# Antibody Fv variants against a luciferase family protein from Halobacteria

Target sequence: MIRRNSPLVERLIREAGSWPGVTVGDHRFGGTEFLVASREIGHVHGWGMLDVNFLRRLRDVLVDADLTGVHHLLTDSGWTTFMLRTEADYDRARWLLRLSYLYQVSVLQKRADGTEPYAAVDVAAELRKLDPPEAVRAAFERRSAPA

Starting Fv, with VH and VL each numbered sequentially: VH: QVQLVQSGAEVKKPGSSVKVSCKASGGSLYTSVVSWVRQAPGQGLEWMGWIVPIYRSINYAQKFQGRVIITADESSNTAYMELNSLKSEDTAVYYCAKARLLLSDRGAEIDPDDAAIWGQGTMVTVSS VL: DIVLTQTPLSLPVSLGDQASISCRSSQSLVDRFGDNDFHWYLQKPGQSPKLLIYKVSNRASGVPDRFSGSGSGTDFTLKISRVEAEDLGVYFCSQVSQSPTTTFGAGTKLELK

The two are predicted to dock like this:
Amino acid sequence: MIRRNSPLVERLIREAGSWPGVTVGDHRFGGTEFLVASREIGHVHGWGMLDVNFLRRLRDVLVDADLTGVHHLLTDSGWTTFMLRTEADYDRARWLLRLSYLYQVSVLQKRADGTEPYAAVDVAAELRKLDPPEAVRAAFERRSAPA
Amino acid sequence: QVQLVQSGAEVKKPGSSVKVSCKASGGSLYTSVVSWVRQAPGQGLEWMGWIVPIYRSINYAQKFQGRVIITADESSNTAYMELNSLKSEDTAVYYCAKARLLLSDRGAEIDPDDAAIWGQGTMVTVSS
Amino acid sequence: DIVLTQTPLSLPVSLGDQASISCRSSQSLVDRFGDNDFHWYLQKPGQSPKLLIYKVSNRASGVPDRFSGSGSGTDFTLKISRVEAEDLGVYFCSQVSQSPTTTFGAGTKLELK
């Protein structure tokens, strides 16, 4: 029987699925999606196409820094496309998805009703572990638009 | 202007197969959800399945699982639906339809400006 | 599978009448964002179906404002404020599930008395 997911994709799903508050499910049009609360932080297809959801400002900075690409056919969005093909790609794929995760967690932690299961996630410490370029860190640490 | 042009009418014997083509112009099938829907004479619409070529993803209605094969060819911008082991109750008009994908903060959505493009239909008659 | 039940199946009208068509879903169609992936199509005699209303209440491009859609969850309604001859045909409701499969209602034939 032919496997639908590469070993690298399976590894990413397993790792991201362990992050507090991540729900793993079938992506609507194929592949595996990752949800945090009501927001899809990304989805991955079995051959390694990884789409990661960012705010447009953060996406622009990431693309300008050559850390990921615009969505190759849906370019007018905060979405990016990164190809997870080799072991060398895995660290960047994880890094991108983790960045999207941490941003969504930071938004949820600011709401009175949104702290569990995210209460134990130290976003500042986790962002330091990612060690993003200064432009990315600055874009990440800017506040969300006021309510 | 996007158009979908389907292959011509076919008359088939029970037990045979039919393969209907659906060629797009003015827009790409590769970044679309391409659906196949049939309509038996005097009946309503029956969804058969879809393909999303960019995602290499296919989903078939349970009724047709095992008998239908949906494919797409990027180079010719053409989708195909093959229905095997034909029976008289498969006599119908077969439509392809496309909707362009849009990614929002909520994930994959159908682009409303491109969401309603249907082919002209292909009559397939199965008779002994 | 989700079942869509349309009523009425046949709706005889005179031109200029107001018309109302109902569609009921066997399950709530509200997604995780509070939206309903529910649509209306019109198939005029001898033509392919055409999208009329998407996501409950949004008119497709070129659709006149005499068409309006409403509803949420399980109960949906299409209204035509003044029926014109070009509106005659069969109206189908449709939904796309979260594991995406599509279902259609059986259709409502809008026809002259």
């Amino acid at each position: 029987m032919i496997r639908r997911n590469s070993p690298l994709v399976e590894r990413l799903i397993r790792e991201a699925g362990s992050w507090p508050g991540v729900t793993v499910g079938d992506h609507r049009f194929g592949g595996t999606e990752f949800l945090v609360a009501s927001r899809e932080i990304g989805h991955v297809h079995g051959w390694g196409m990884l789409d990661v959801n960012f705010l447009r400002r953060l996406r622009d900075v990431l693309v300008d820094a050559d850390l990921t690409g615009v969505h190759h056919l849906l370019t007018d969005s905060g979405w990016t496309t990164f190809m997870l093909r080799t072991e060398a790609d895995y660290d960047r794929a994880r890094w991108l998805l983790r960045l999207s995760y941490l941003y969504q967690v930071s938004v949820l932690q600011k709401r009175a009703d949104g702290t569990e299961p995210y209460a134990a996630v130290d976003v500042a410490a986790e962002l330091r572990k990612l060690d993003p370029p200064e432009a990315v860190r600055a874009a990440f640490e800017r506040r969300s638009a006021p309510a | 202007q996007v158009q979908l042009v389907q292959s011509g009418a076919e008359v088939k014997k029970p037990g045979s197969s039919v393969k209907v083509s659906c060629k797009a112009s003015g827009g790409s099938l590769y970044t679309s959800v391409v659906s196949w829907v049939r309509q038996a004479p005097g009946q309503g619409l029956e969804w058969m399945g879809w393909i999303v070529p960019i995602y290499r993803s296919i989903n078939y209605a349970q009724k047709f699982q095992g008998r239908v094969i949906i494919t797409a060819d990027e180079s010719s911008n053409t989708a195909y639906m093959e229905l095997n082991s034909l029976k008289s109750e498969d006599t119908a008009v077969y439509y392809c339809a496309k909707a362009r994908l849009l990614l929002s903060d909520r994930g994959a959505e159908i682009d409303p400006d491109d969401a309603a493009i249907w082919g002209q239909g292909t009559m397939v008659t199965v008779s002994s | 599978d989700i079942v869509l039940t349309q009523t009425p199946l046949s709706l005889p009208v005179s031109l200029g009448d107001q018309a109302s068509i109902s569609c009921r879903s066997s399950q709530s169609l509200v997604d995780r964002f509070g939206d309903n992936d529910f649509h209306w199509y019109l198939q005029k005699p001898g033509q392919s179906p055409k999208l009329l209303i998407y996501k409950v209440s949004n008119r497709a491009s070129g659709v006149p404002d005499r068409f309006s859609g409403s509803g949420s969850g399980t109960d949906f309604t299409l209204k035509i404020s003044r029926v014109e001859a070009e509106d005659l045909g069969v109206y189908f409701c449709s939904q796309v599930s979260q594991s995406p499969t599509t279902t259609f209602g059986a259709g409502t034939k809008l026809e002259l008395k």

All structures and outcomes here are model predictions, and none comes from an experiment.

## VH p.Ser104Tyr

With VH p.Ser104Tyr, predicted binding was reduced relative to the starting design. This CDR-H3 serine had made a backbone hydrogen bond to target Trp79. In a shifted pose, the tyrosine bonded through backbone to target Arg28 instead and lay against Phe29. The Fv gained contact with target Met49 but gave up contacts with His27, His71 and Leu73, apparently a poor trade. The starting design was kept.

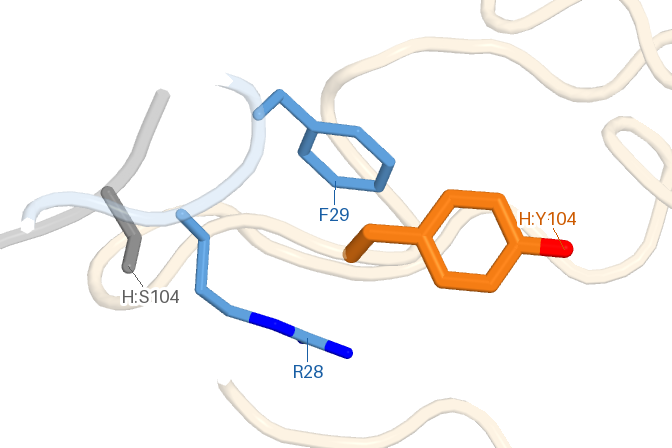
VH p.Ser104Tyr near target Arg28 and Phe29, with the old binder laid onto the new pose, the old side chain gray, the new one orange and target residues blue. Dashes in these pictures mark polar contacts in a single prediction; the text goes by what most predictions agree on, which may be fewer bonds.

## VH p.Ser104Tyr + VL p.Val96Leu + VL p.Pro100Asp

Combining VH p.Ser104Tyr + VL p.Val96Leu + VL p.Pro100Asp improved predicted binding. The pose shifted again, with VH Tyr104 against target Arg28 and Phe29. In CDR-L3, VL Val96 had only grazed Arg28, whereas the longer leucine reached both residues. VL Asp100 kept the proline's contacts with that pair and added a salt bridge to Arg28 and a hydrogen bond to the Phe29 backbone.

The VL edits seemed to make the shift worthwhile by enclosing this pair in nonpolar surface and complementary charge, though their shares could not be separated. This became the best design so far.

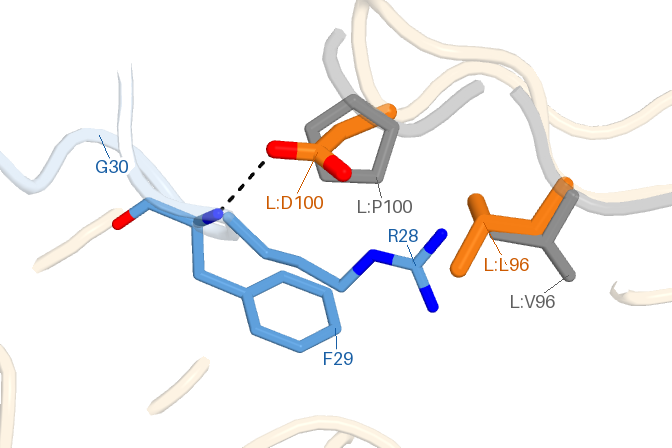
VL p.Pro100Asp and VL p.Val96Leu with target Arg28, Phe29 and Gly30, the old binder laid onto the new pose.

## VH p.Arg56Tyr + VL p.Asp37Asn

The variant VH p.Arg56Tyr + VL p.Asp37Asn had reduced predicted binding and was dropped. In CDR-H2, tyrosine preserved the arginine's contact with target Trp47 and removed a positive charge near target Arg85. In CDR-L1, neutral VL Asn37 only brushed target Arg28, where aspartate had formed a salt bridge. Losing that bridge plausibly outweighed any relief from repulsion.

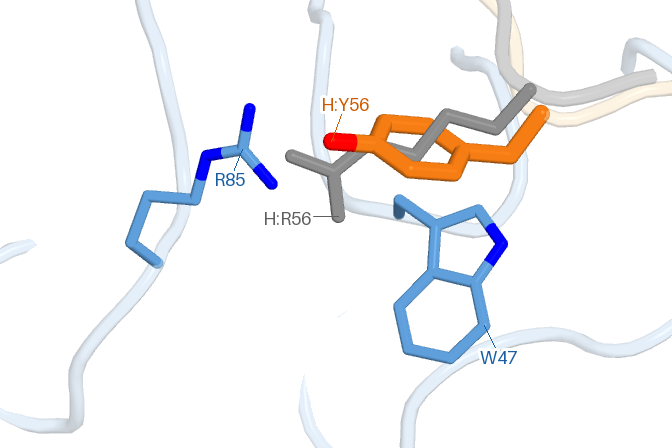
VH p.Arg56Tyr beside target Trp47 and Arg85.

## VH p.Leu102Ile + VL p.Asp37Glu + VL p.Asp100Tyr

For VH p.Leu102Ile + VL p.Asp37Glu + VL p.Asp100Tyr, predicted binding was reduced. In CDR-H3, VH Ile102 kept contact with target Leu74 but lost Leu73. VL Glu37 retained the negative charge yet found no stable partner, suggesting that length mattered too. VL Tyr100 still covered target Arg28 and Phe29, without the aspartate's salt bridge or hydrogen bond. Leaving Arg28 without acidic partners was a likely cost, and the edits were discarded.

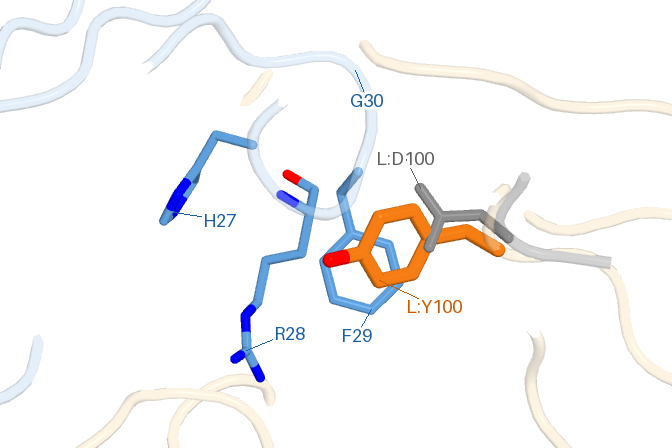
VL p.Asp100Tyr with target His27, Arg28, Phe29 and Gly30.

## VL p.Asp37Asn + VL p.Leu96Trp + VL p.Asp100Phe

Under VL p.Asp37Asn + VL p.Leu96Trp + VL p.Asp100Phe, predicted binding was greatly reduced. The complex could not be modelled reliably, so the new contacts were unknown. The edits removed the aspartates paired with target Arg28 and placed large rings where smaller side chains had met Arg28 and Phe29. Lost charge, crowding or both could have been responsible. None was kept.

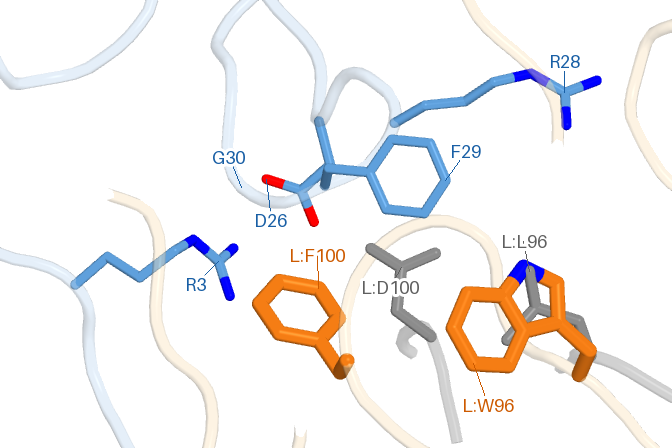
VL p.Asp100Phe and VL p.Leu96Trp with target Arg3, Asp26, Arg28, Phe29 and Gly30.

## VL p.Asp31Asn + VL p.Thr101Val

With VL p.Asp31Asn + VL p.Thr101Val, predicted binding was improved. Neither position, in CDR-L1 and CDR-L3 respectively, touched the target consistently before or after. An unfavorable approach between VH Asp105 and target Asp51 disappeared, but it had also vanished in variants that fared worse. The contacts therefore did not explain the gain. Both edits entered the best design so far.

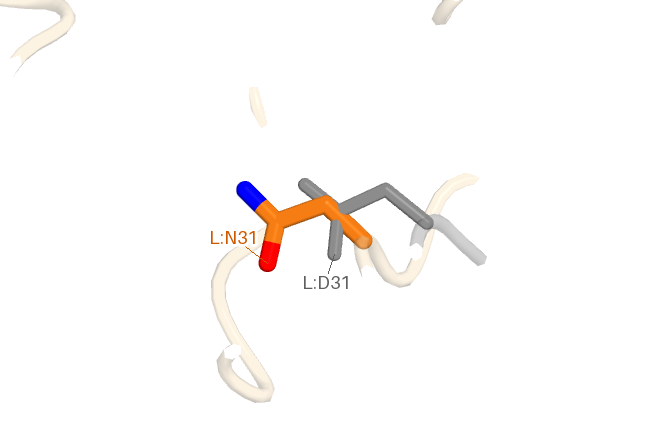
VL p.Asp31Asn, with no target residue close enough to be drawn.

## VH p.Arg56Trp + VL p.Asp37Gln + VL p.Leu96Trp

The combination VH p.Arg56Trp + VL p.Asp37Gln + VL p.Leu96Trp sharply reduced predicted binding and was set aside. No trustworthy placement of the Fv emerged. The replaced residues had supplied, in order, contact with target Trp47, a salt bridge to Arg28, and packing against Arg28 and Phe29. As in the earlier unresolved complex, a neutral VL residue 37 accompanied VL Trp96, which made that pairing suspect without isolating either edit.

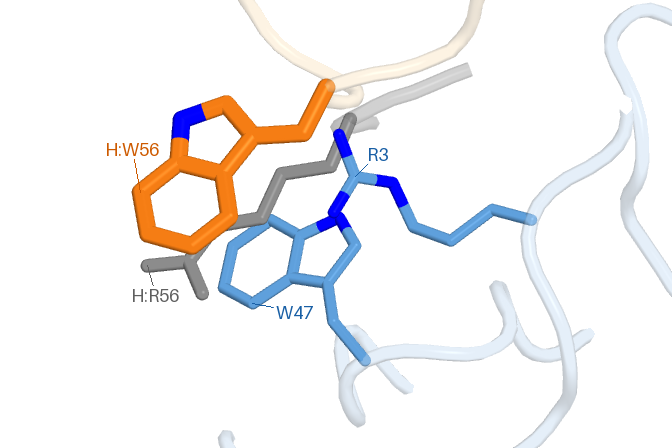
VH p.Arg56Trp near target Arg3 and Trp47.

## VH p.Leu102Val

After VH p.Leu102Val, predicted binding was essentially unchanged. Valine rested against target Leu73 as leucine had, so the smaller aliphatic side chain appeared sufficient for this hydrophobic contact. The best design so far retained leucine.

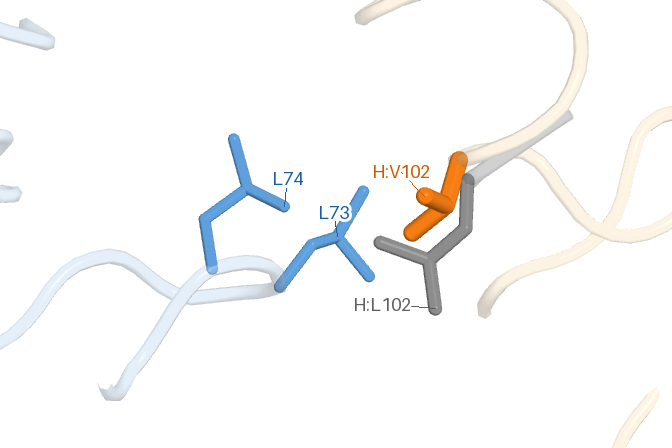
VH p.Leu102Val beside target Leu73 and Leu74.

## VH p.Leu102Trp + VH p.Tyr104Met + VL p.Ser97Gln

Together, VH p.Leu102Trp + VH p.Tyr104Met + VL p.Ser97Gln left predicted binding much reduced. VH Trp102 only skimmed target Leu73 and Leu74, where leucine had sat firmly against Leu73. VH Met104 lost the tyrosine's contact with target Phe29, and VL Gln97 in CDR-L3 lost the serine's backbone hydrogen bond to target Arg28. The unedited VL Leu96 also left Phe29, and VL Asp100 lost its salt bridge. The damage seemed to spread through the interface, and the variant was dropped.

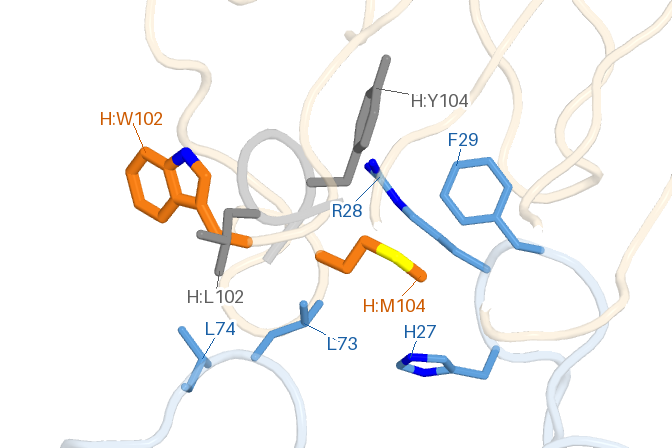
VH p.Tyr104Met and VH p.Leu102Trp with target His27, Arg28, Phe29, Leu73 and Leu74.

## VH p.Thr31Leu + VH p.Tyr55Trp

Introducing VH p.Thr31Leu + VH p.Tyr55Trp reduced predicted binding. In CDR-H1, leucine simply maintained the threonine's contact with target Leu73. In CDR-H2, VH Tyr55 had nestled among target Phe29, His45, Met49 and His72, hydrogen bonding to His72. Tryptophan added contact with His27 and hydrogen bonds to His45 and, through backbone, Trp47. However, it lost packing against Met49 and His72, while VH Leu101 left target Phe29. The new bonds may not have repaid that lost packing, and neither edit was kept.

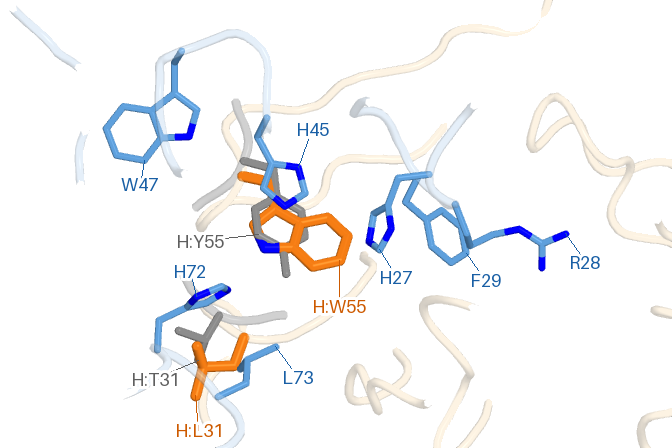
VH p.Tyr55Trp and VH p.Thr31Leu with target His27, Phe29, His45, Trp47, His72 and Leu73.

## VH p.Arg56Ile

On its own, VH p.Arg56Ile reduced predicted binding. Isoleucine still lay against target Trp47, and nearby VH Ile58 and Asn59 gained hydrogen bonds to the backbone of target Ile2 and Met1, respectively. These contacts did not account for the decline. Arginine stayed.

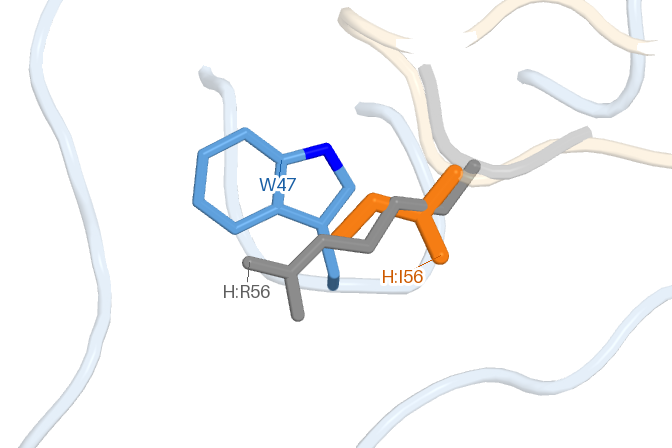
VH p.Arg56Ile beside target Trp47.

## VL p.Leu96Val

The reversion VL p.Leu96Val gave reduced predicted binding. Leucine had pressed against target Arg28 and Phe29, while valine made only a glancing contact with Arg28. This isolated a contribution from leucine, probably because its extra carbon let it reach the phenyl ring. Leucine was retained.

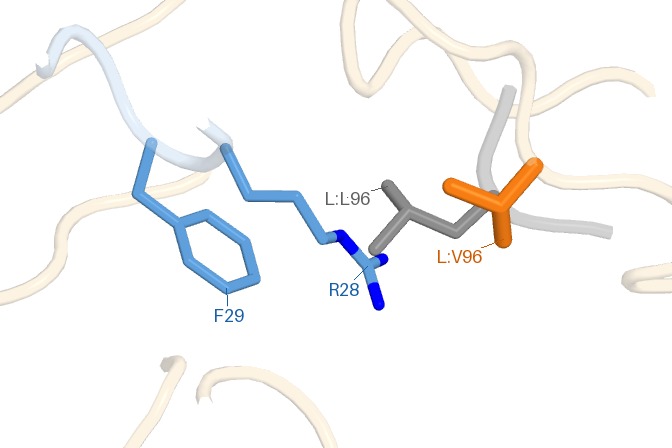
VL p.Leu96Val with target Arg28 and Phe29.

## VH p.Asp105Leu

With VH p.Asp105Leu, predicted binding was improved. The CDR-H3 aspartate had made only faint contact with target Leu73 and Leu74, and leucine settled against both. A carboxylate is costly to strip of water beside nonpolar side chains, so an aliphatic residue likely suited this loop better. The variant became the best design so far.

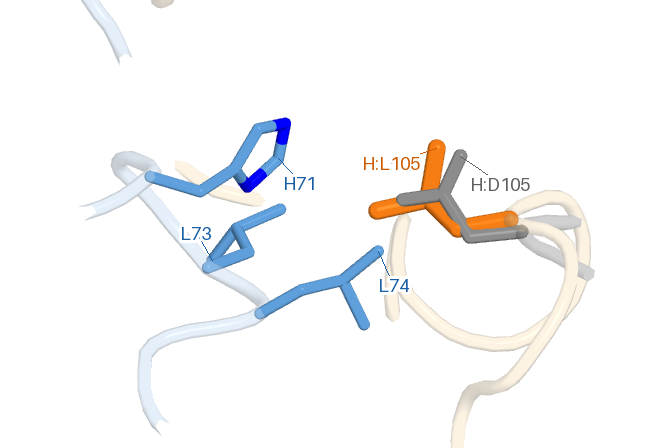
VH p.Asp105Leu with target His71, Leu73 and Leu74.

## VH p.Tyr104Ser

Reverting with VH p.Tyr104Ser greatly reduced predicted binding. Tyrosine had lain against target Phe29, but serine made no lasting contact, and neighboring VH Leu105 lost target Leu74. The ring thus appeared both to cover Phe29 and to help position CDR-H3. Since the same tyrosine had been unfavorable alone in the starting design, its value evidently depended on the accompanying edits. Tyrosine stayed.

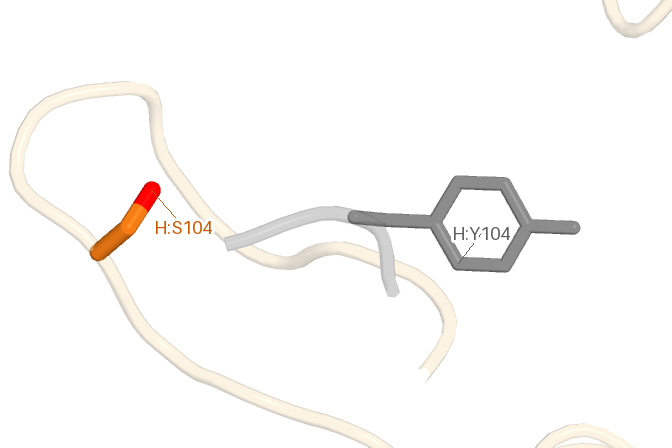
VH p.Tyr104Ser, with the old binder laid onto the new pose and no target residue close enough to be drawn.

## VH p.Tyr55Met + VH p.Ile58Arg

The pair VH p.Tyr55Met + VH p.Ile58Arg strongly reduced predicted binding and was discarded. Methionine kept contact with target Phe29 and His45 but lost Met49 and His72, and it had no hydroxyl to bond with His72. Also in CDR-H2, VH Ile58 had lightly touched target Met1 and Ile2, and arginine grazed only Met1. Losing the tyrosine seemed the likelier cause, though it was not isolated.

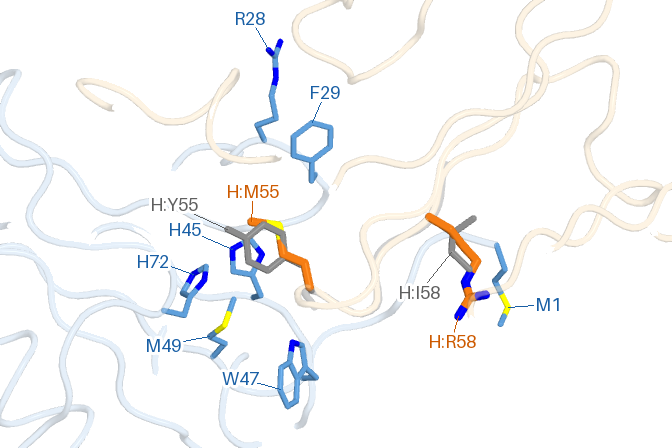
VH p.Tyr55Met and VH p.Ile58Arg with target Met1, Phe29, His45, Met49 and His72.

## VH p.Tyr104Val + VL p.Asp100Phe

For VH p.Tyr104Val + VL p.Asp100Phe, predicted binding was reduced by a wide margin. Like methionine and serine, valine failed to hold the tyrosine's contact with target Phe29. VL Phe100 lay along target Asp26, His27 and Arg28, giving up the salt bridge and all contact with Phe29. VH Ile54 also lost its hold on target Trp47 and Met49. Both edits probably loosened the grip on Arg28 and Phe29, and neither was carried forward.

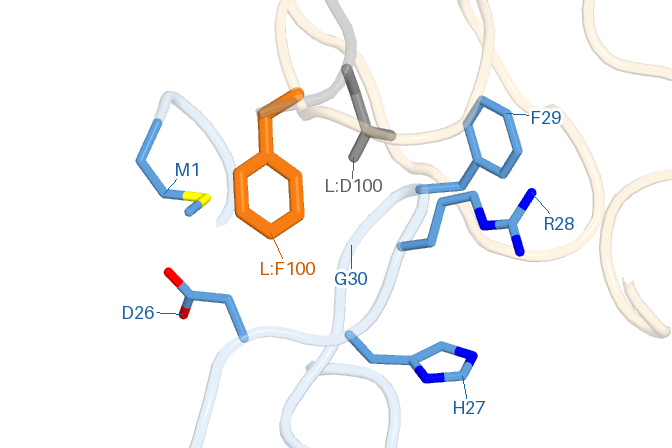
VL p.Asp100Phe with target Asp26, His27, Arg28 and Phe29.

## VH p.Ser57Thr + VL p.Phe33Asn + VL p.Leu96Val

The variant VH p.Ser57Thr + VL p.Phe33Asn + VL p.Leu96Val showed reduced predicted binding. In CDR-H2, threonine kept the serine's hydrogen bond to the target Phe29 backbone and added packing against that residue. VL position 33 in CDR-L1 had no consistent target contact in either form. VL Val96 again fell short of Phe29, and VL Ser97 lost its bond to target Arg28. Valine had already been unfavorable alone and could explain the result, leaving the other edits' effects unresolved. The variant was not kept.

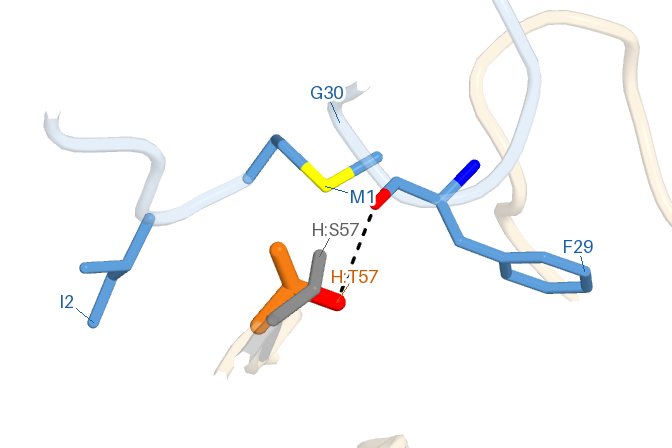
VH p.Ser57Thr with target Met1, Ile2, Phe29 and Gly30.

## The overall best design

The best design carried VH p.Ser104Tyr + VH p.Asp105Leu + VL p.Asp31Asn + VL p.Val96Leu + VL p.Pro100Asp + VL p.Thr101Val. Its predicted binding was greatly improved over the start, and its interface was modelled with confidence.

Final sequence: VH: QVQLVQSGAEVKKPGSSVKVSCKASGGSLYTSVVSWVRQAPGQGLEWMGWIVPIYRSINYAQKFQGRVIITADESSNTAYMELNSLKSEDTAVYYCAKARLLLYLRGAEIDPDDAAIWGQGTMVTVSS VL: DIVLTQTPLSLPVSLGDQASISCRSSQSLVNRFGDNDFHWYLQKPGQSPKLLIYKVSNRASGVPDRFSGSGSGTDFTLKISRVEAEDLGVYFCSQLSQSDVTTFGAGTKLELK

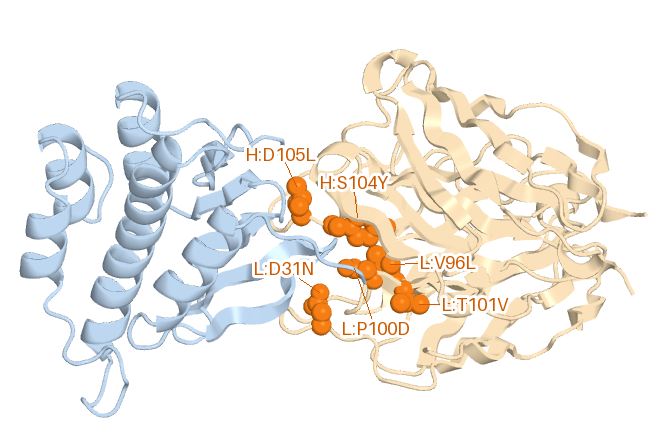
The whole final complex, with the target pale blue, the binder pale orange and side chains that differ from the start as orange spheres.

## What the predictions favored against this target

The modelled interface centered on target Arg28 and Phe29. The predictions favored short acidic partners for Arg28 at VL positions 37 and 100, although these were only ever changed alongside other edits. Around Phe29 they favored aromatic and aliphatic enclosure, with the clearest support for VL Leu96 and, once the other edits were present, VH Tyr104.

Target Leu73 and Leu74 suited aliphatic side chains: leucine rather than aspartate at VH 105, and leucine or valine at VH 102. The patch formed by target His45, Met49 and His72 appeared best served by VH Tyr55, which offered both a ring and a hydroxyl. Beside target Trp47, VH Arg56 outperformed isoleucine despite nearby target Arg85. VL Asn31 and Val101 helped as a pair, for no evident structural reason.

The predictions argued against shortening VL Leu96 or replacing VH Tyr104 with a nonaromatic residue. They also disfavored combinations that removed the salt bridges to target Arg28 or introduced tryptophan at VL 96 or VH 55, 56 or 102.